# Changing a nanobody against coproheme decarboxylase

The target is coproheme decarboxylase from Listeria monocytogenes serovar 1/2a.

Target sequence: MNEAVKTLDGWFCLHDFRSIDWAAWRELNPGNQELMLNELSHFLSDMEITKNIGEGEHTIYSILGQKADLVFFTLRDSLEALNEVENRFNKLAIADYLLPTYSYISVVELSNYLASHMAGGDDPYQNKGVRARLYPALPPKKHICFYPMSKKRDGADNWYMLPMEERQQLIRDHGLIGRSYAGKVQQIIGGSIGFDDYEWGVTLFSDDALEFKRIVTEMRFDEASARYAEFGSFFIGNLLLSEQLSKLFTI

Starting nanobody, numbered sequentially along the chain: QVQLQESGGGLVQAGGSLRLSCAASGRTSDISQVGWFRQAPGKEREFVAAVVLDDGSTYNADSVKGRFTISRDNAKNTVSLQMNSLKPEDTAVYYCAAVARSEGRRRPEFYWGQGTQVTVSS

A model of the two together, with the target as the first chain:
Amino acid sequence: MNEAVKTLDGWFCLHDFRSIDWAAWRELNPGNQELMLNELSHFLSDMEITKNIGEGEHTIYSILGQKADLVFFTLRDSLEALNEVENRFNKLAIADYLLPTYSYISVVELSNYLASHMAGGDDPYQNKGVRARLYPALPPKKHICFYPMSKKRDGADNWYMLPMEERQQLIRDHGLIGRSYAGKVQQIIGGSIGFDDYEWGVTLFSDDALEFKRIVTEMRFDEASARYAEFGSFFIGNLLLSEQLSKLFTI
Amino acid sequence: QVQLQESGGGLVQAGGSLRLSCAASGRTSDISQVGWFRQAPGKEREFVAAVVLDDGSTYNADSVKGRFTISRDNAKNTVSLQMNSLKPEDTAVYYCAAVARSEGRRRPEFYWGQGTQVTVSS
Repeated sequence: MNEAVKTLDGWFCLHDFRSIDWAAWRELNPGNQELMLNELSHFLSDMEITKNIGEGEHTIYSILGQKADLVFFTLRDSLEALNEVENRFNKLAIADYLLPTYSYISVVELSNYLASHMAGGDDPYQNKGVRARLYPALPPKKHICFYPMSKKRDGADNWYMLPMEERQQLIRDHGLIGRSYAGKVQQIIGGSIGFDDYEWGVTLFSDDALEFKRIVTEMRFDEASARYAEFGSFFIGNLLLSEQLSKLFTI
Repeated sequence: QVQLQESGGGLVQAGGSLRLSCAASGRTSDISQVGWFRQAPGKEREFVAAVVLDDGSTYNADSVKGRFTISRDNAKNTVSLQMNSLKPEDTAVYYCAAVARSEGRRRPEFYWGQGTQVTVSS
């Protein structure tokens, strides 16, 4: 009998990818540009206040290539709180110059097995280690990599029809690769079944962008990924601090 | 569609105070933000302070933090700039500016007043 896998859930996640309308931005009076940039800076200061009181997280990366120019990555404890942030952002005057490109909604998750092991029989939601995994701080790493992914349901390669013992073995083998990158790549795994088009949103952070290539290459030869994974688009970016964001728009 | 009129400028001694007002007329329900800029002779126009009308949030340039306070009076459709501890360096023409977003428009519109002179003598 195939039972549904159980998880614990933490932050709700919004990846909000934008493209900058440079042609329209270039035509603005510099005073008008500054007014909009100051409004954005104020919004980001409020996001910092929310972060400092432990009620959320946020970060901004500059995305390379033509798929997007920016990602605003926001973590909150509810969909209502995410929606409030999204609505306030879209009311900013500058948002009319930040064209929607892509978005992804997910929930940080942790396997029930790992959470129960960490908690040692106690309520895992009360364990500090479990909570740190469910409600991570966003690390100030130089580089981000985001990709959505799913497990196949295609003919002989149906992940959800595997016996539990076989899935557990594949997950264990895959996890060994991920653990070999501890200290080099930090991962935030967002479950998105019922929230978005793929089943997970994977977010990687590192100070060395080549670590993304190394970990994903190695995982491509792992059976769980090689046989069962389907990947969406990859987004690669560089950390963008608030003052750097203002400089980005200065022309 | 939106017209802005500054008032309250004048001559004041260093260390003194002035209160500038920006009165808005026309389609004022579309205004989302009001700000103050200033321009001294031979210098570029610089940001001073702004208020977001939706939630009342304010922000100031570093050069005026702790000395200038922007506020609004919804009943009078005015935004005020309280300027305290004035310095000769604050001498400039002060301009009110507004950002408006009408329903159905994709881009904001920007409006500027004619300016009011503030002169701070030593």

All structures and binding effects described here were predicted by computer, and none was measured at the bench.

## Step 1: S57N+P108L

In the binder's CDR2, S57 hydrogen-bonded to target H42, while P108 in CDR3 lay against target A93, D96 and Y97. The double change scored far below the starting design, which remained the parent. No reliable complex emerged, and either change could have been responsible.

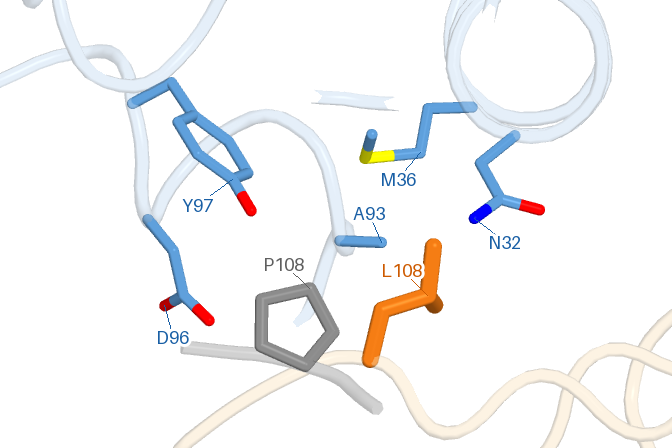
P108L near target A93, D96 and Y97, with the old side chain gray, the new one orange and target residues blue. These views use one predicted model apiece and draw its polar contacts as dashes; a bond that most other predictions lack is treated as absent in the text.

## Step 2: V99I

V99 in CDR3 rested on L35 of a target helix. With isoleucine, the modelled interface improved, and this design became the parent. I99 kept L35 and also reached target A93, so its extra carbon probably filled a small nonpolar gap.

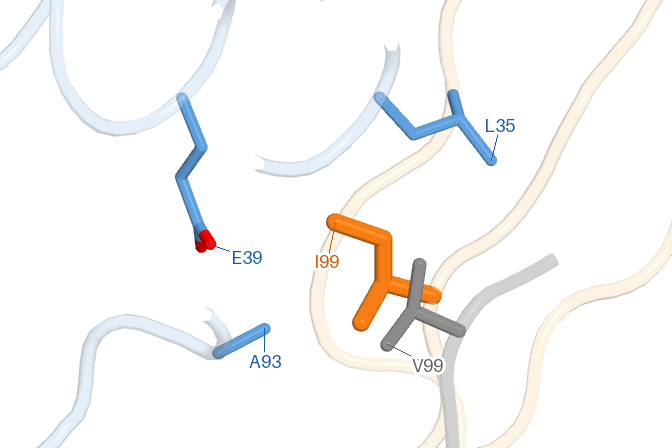
V99I beside target L35, E39 and A93.

## Step 3: R101K

R101 in CDR3 formed a salt bridge with target D96 and hydrogen-bonded to the backbone of K91 and L92. Lysine scored about level with the parent and was not kept. It only grazed K91, but binder I99 gained target M36, and binder S32 replaced Q33 in bonding to target E39. Those shifts, or the retained positive charge, may have offset the losses.

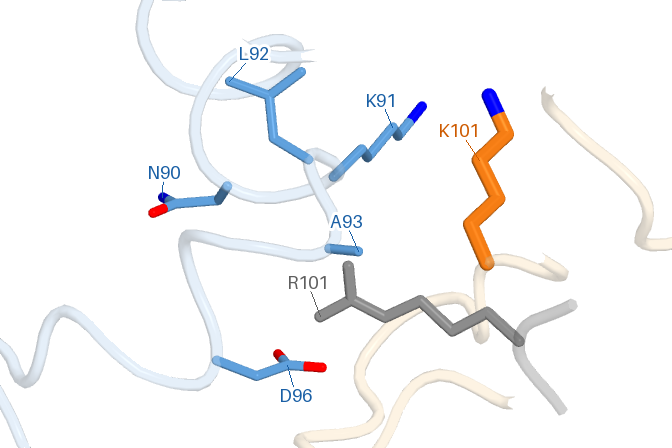
R101K near target K91, L92 and D96.

## Step 4: Y59A+F110L

Y59 in CDR2 leaned on target H42, and F110 in CDR3 sat against target L28, N32 and M36. Changing both was expected to hurt binding severely. The model found no dependable placement, plausibly because two broad aromatic surfaces were lost at once.

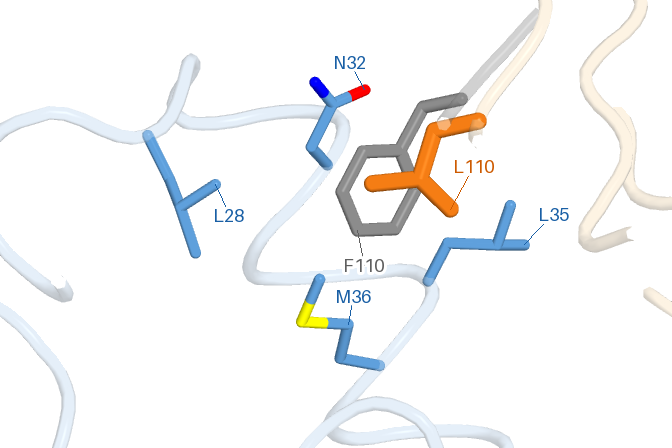
F110L among target L28, N32, L35 and M36.

## Step 5: F110Y

Here F110, the binder's contact with target L28, N32 and M36, alone became tyrosine. The design fell far below the parent and had no convincing bound arrangement. Tyrosine adds only a hydroxyl, which suggests that this largely nonpolar site lacked room or a bonding partner for it.

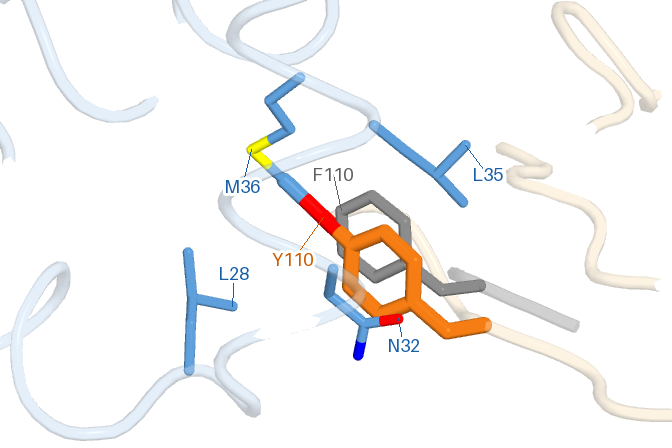
F110Y with target L28, N32, L35 and M36.

## Step 6: R107L

R107 in CDR3 made a salt bridge with target D21, bonded to the backbone of D96 and lay against Y97. The modelled interface deteriorated with leucine, so the parent stayed. L107 touched D96 and Y97, but the likely cost was that nothing replaced arginine's polar bonds.

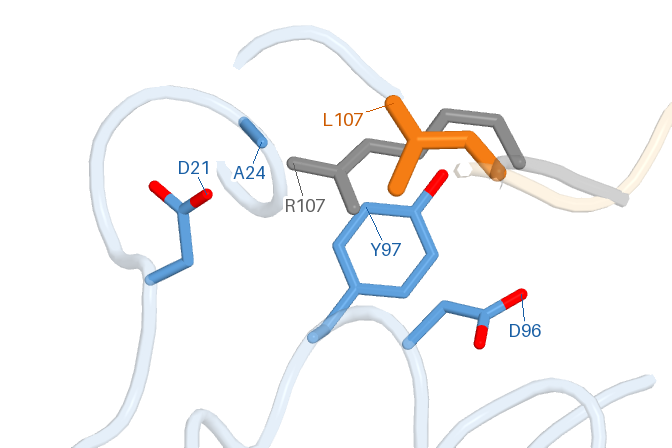
R107L near target D21, D96 and Y97.

## Step 7: R101F

Phenylalanine replaced binder R101, the partner of target D96 and the K91 and L92 backbone. It scored far below the parent, without a trustworthy complex. Since lysine had been tolerated, this spot probably needed a flexible, positive side chain more than any particular bond.

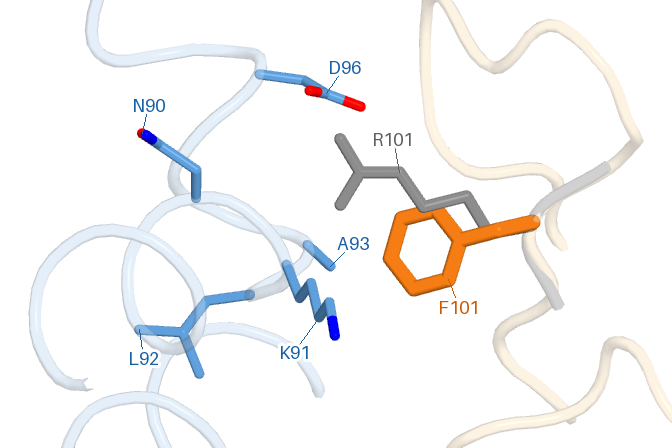
R101F beside target K91, L92 and D96.

## Step 8: P108D

Binder P108, nestled against target A93, D96 and Y97, became aspartate. This was predicted to hurt badly, and the nanobody could not be placed with confidence. A negative charge beside D96 may have been repelled, and losing proline's rigidity may have loosened the loop.

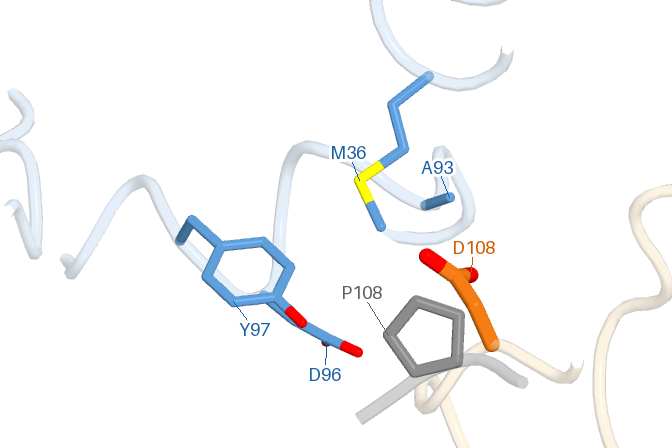
P108D facing target A93, D96 and Y97.

## Step 9: A97I

Binder A97, at the base of CDR3, only brushed target L35. Isoleucine scored far below the parent. No reliable complex was available to show why, though a branched side chain may have crowded the interface or the nanobody itself.

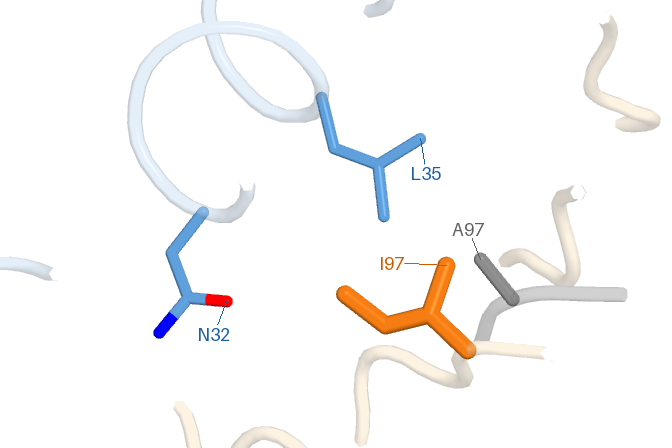
A97I near target N32 and L35.

## Step 10: R107N+F110D

Binder R107 engaged target D21, D96 and Y97, while F110 covered target L28, N32 and M36. The modelled interface deteriorated sharply, leaving no credible arrangement. Losing the salt bridge and putting a charge on a nonpolar patch could both have contributed.

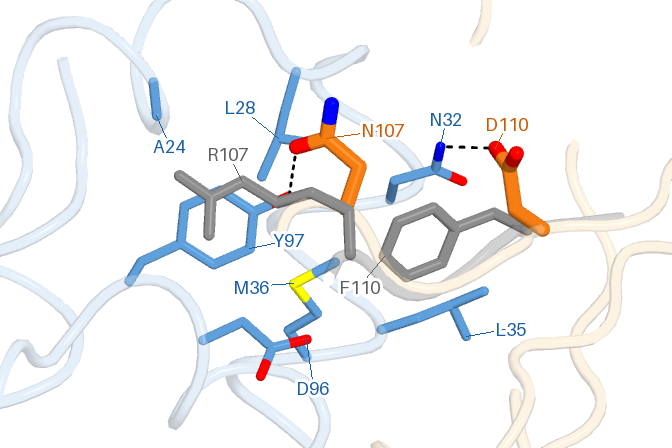
R107N+F110D with target L28, N32, M36, D96 and Y97.

## Step 11: R107P

Proline replaced binder R107, which held target D21, D96 and Y97. It scored below the parent and was dropped. P107 hardly reached D96, and contacts shifted elsewhere, with binder Q33 bonding to the target L35 backbone instead of E39. As with leucine, the unreplaced polar bonds were a likely cause.

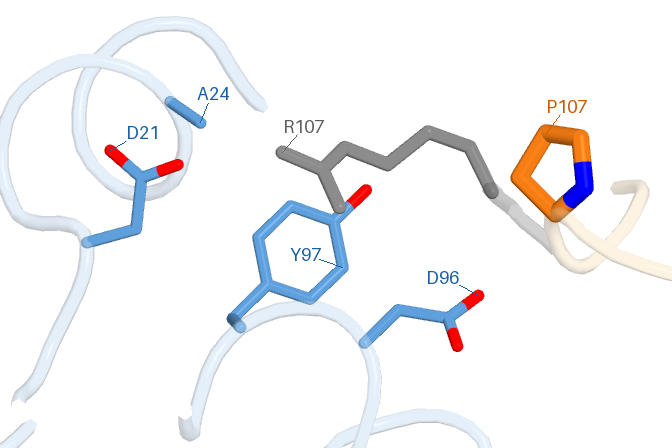
R107P near target D21, D96 and Y97.

## Step 12: F110T

Binder F110 gave up its ring, which contacted target L28, N32 and M36, for threonine. The change was expected to hurt greatly, and no dependable complex formed in the model. Together with the tyrosine result, this suggested that the site favored a wholly nonpolar side chain of phenylalanine's size.

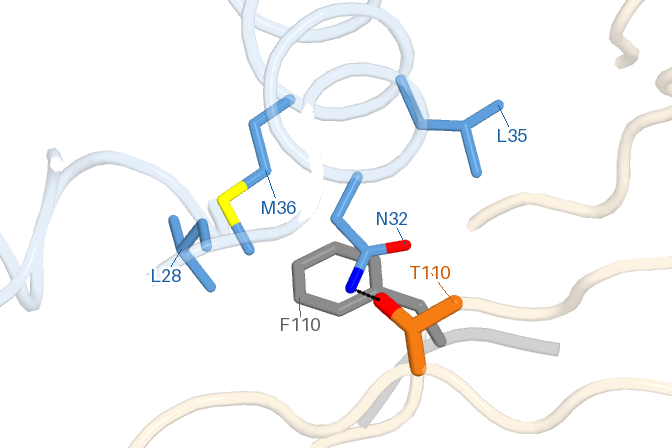
F110T among target L28, N32, L35 and M36.

## Step 13: S32H+T58S

S32 in CDR1 had no lasting target contact, and T58 in CDR2 just skimmed target H42. The pair scored above the parent and took its place. H32 lay against target E39 and hydrogen-bonded to it, taking over from binder Q33, while S58 made no stable contact. Binder V52 also reached E39, and target A93 traded binder P108 for R101. Histidine's longer reach was the likelier benefit, but neither change was tested alone.

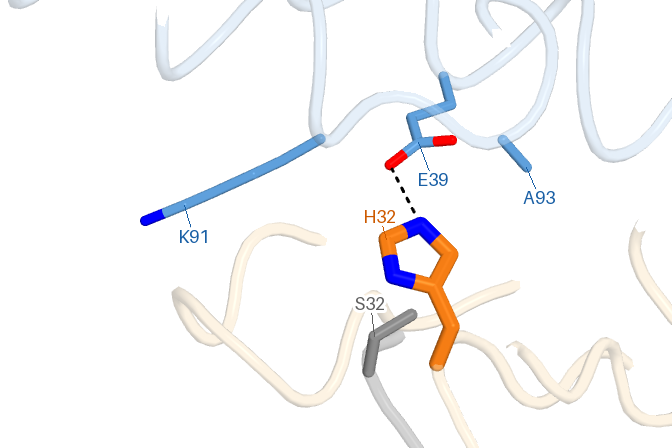
S32H beside target E39, K91 and A93.

## Step 14: I99L+P108Y

Binder I99 touched target L35 and A93, and P108 now rested on target D96 and Y97. With both changed, the design scored far below the parent. Yet L99 met target N32, L35 and M36, while Y108 met M36, A93 and D96 and made backbone hydrogen bonds with N32 and Y97. Some contacts elsewhere were lost, including binder R101's bond to the target N90 backbone, but the contacts did not explain so large a drop.

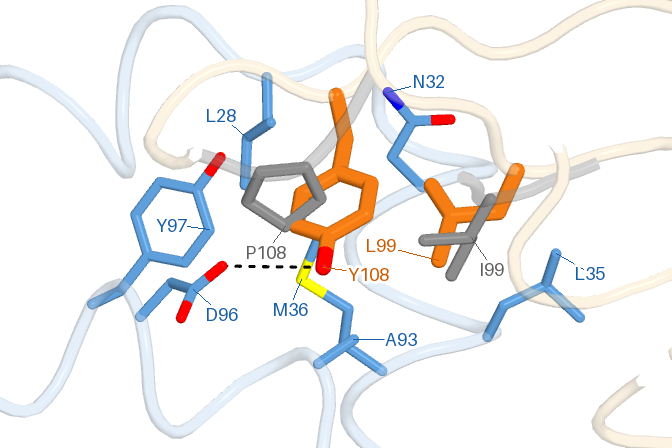
I99L+P108Y with target N32, L35, M36, A93, D96 and Y97.

## Step 15: I99L+F110T

These changes replaced binder I99, against target L35 and A93, and F110, against target L28, N32 and M36. The modelled interface deteriorated drastically, with no reliable placement. F110T had done that alone on the previous parent, so little could be learned about I99L.

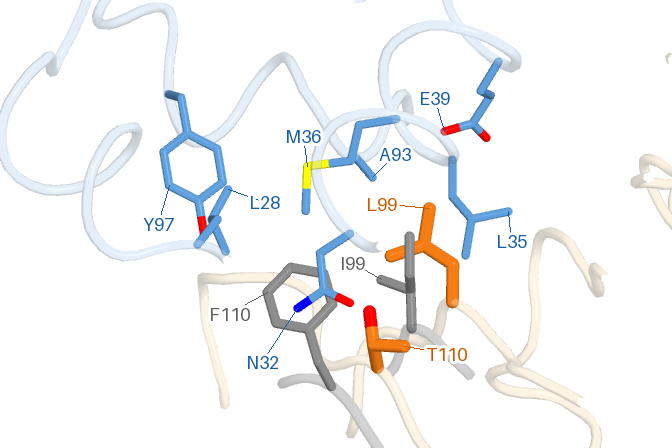
I99L+F110T near target L28, N32, L35, M36 and A93.

## Step 16: R107L

Binder R107 still bonded to target D21 and the D96 backbone and touched Y97, in a parent that now carried S32H+T58S. Leucine was expected to help here, and it was carried forward. L107 again lay on D96 and Y97, but neighboring binder R106 took over both polar bonds. That handover, absent in step 6, probably let leucine add nonpolar contact without the earlier cost. The contacts did not reveal why it happened only with this parent.

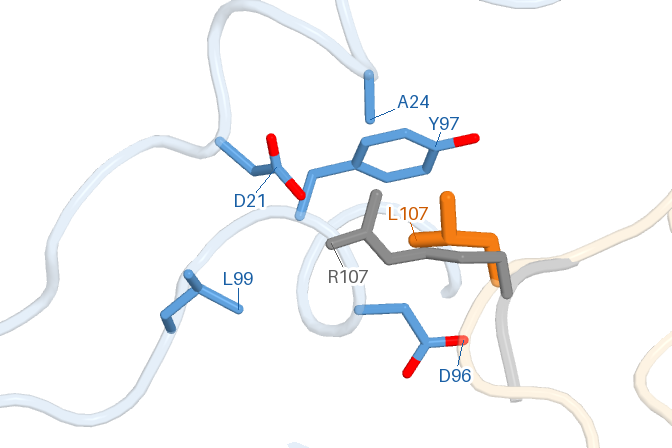
R107L with target D21, D96, Y97 and L99.

## Step 17: Q33V+A100V

Q33 in CDR1 was again hydrogen-bonded to target E39, while A100 in CDR3 had no persistent target contact. The modelled interface improved, and both changes were kept. V33 only grazed E39, and V100 made no lasting contact. However, binder H32 gained a bond to the target K91 backbone and R101 settled against K91 and A93, while binder F37 and V52 lost target G31 and E39, respectively. The valines may have acted indirectly by shaping the loops, though their roles could not be separated.

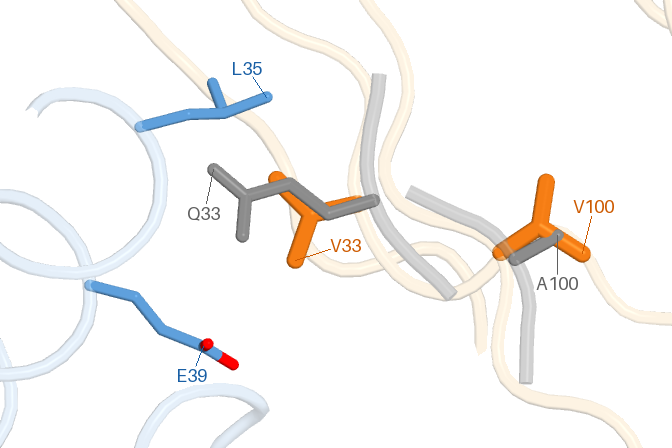
Q33V+A100V near target L35 and E39.

## The resulting design

The best design carried S32H+Q33V+T58S+V99I+A100V+R107L. It scored far above the start, and its interface was predicted with confidence.

Final sequence: QVQLQESGGGLVQAGGSLRLSCAASGRTSDIHVVGWFRQAPGKEREFVAAVVLDDGSSYNADSVKGRFTISRDNAKNTVSLQMNSLKPEDTAVYYCAAIVRSEGRRLPEFYWGQGTQVTVSS

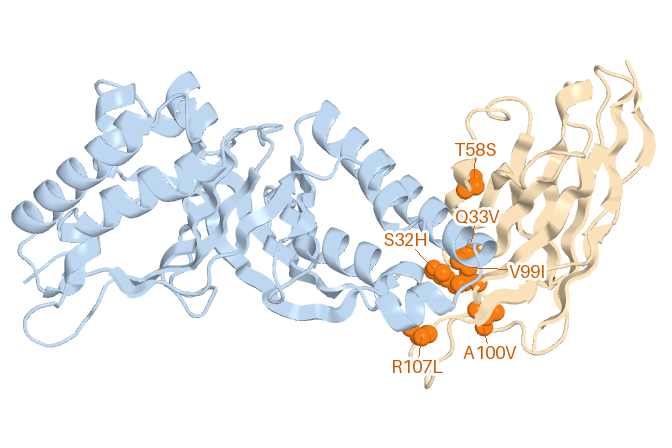
The whole final complex, with the target pale blue, the binder pale orange and the side chains that differ from the start as orange spheres.

## What the predictions favored

The predictions favored closely fitted nonpolar side chains at the center: binder F110 on target L28, N32 and M36, I99 on L35, M36 and A93, and P108 on A93, D96 and Y97. The binder's framework residues F37, F47 and W112, never varied, lined the target helix from G31 to N38, and Y59 continued that contact to H42.

Around this center, the target's acidic residues favored polar partners. Binder H32 bonded to E39, position 101 suited a flexible positive side chain near D96, and D21 took an arginine. Leucine at binder position 107 was favored only when R106 supplied that salt bridge.

The predictions disfavored polar groups at binder position 110, added bulk at 97, an aromatic ring at 101 and leaving target D21 unpaired. Every design that replaced P108 also fared much worse, although only aspartate was tested alone.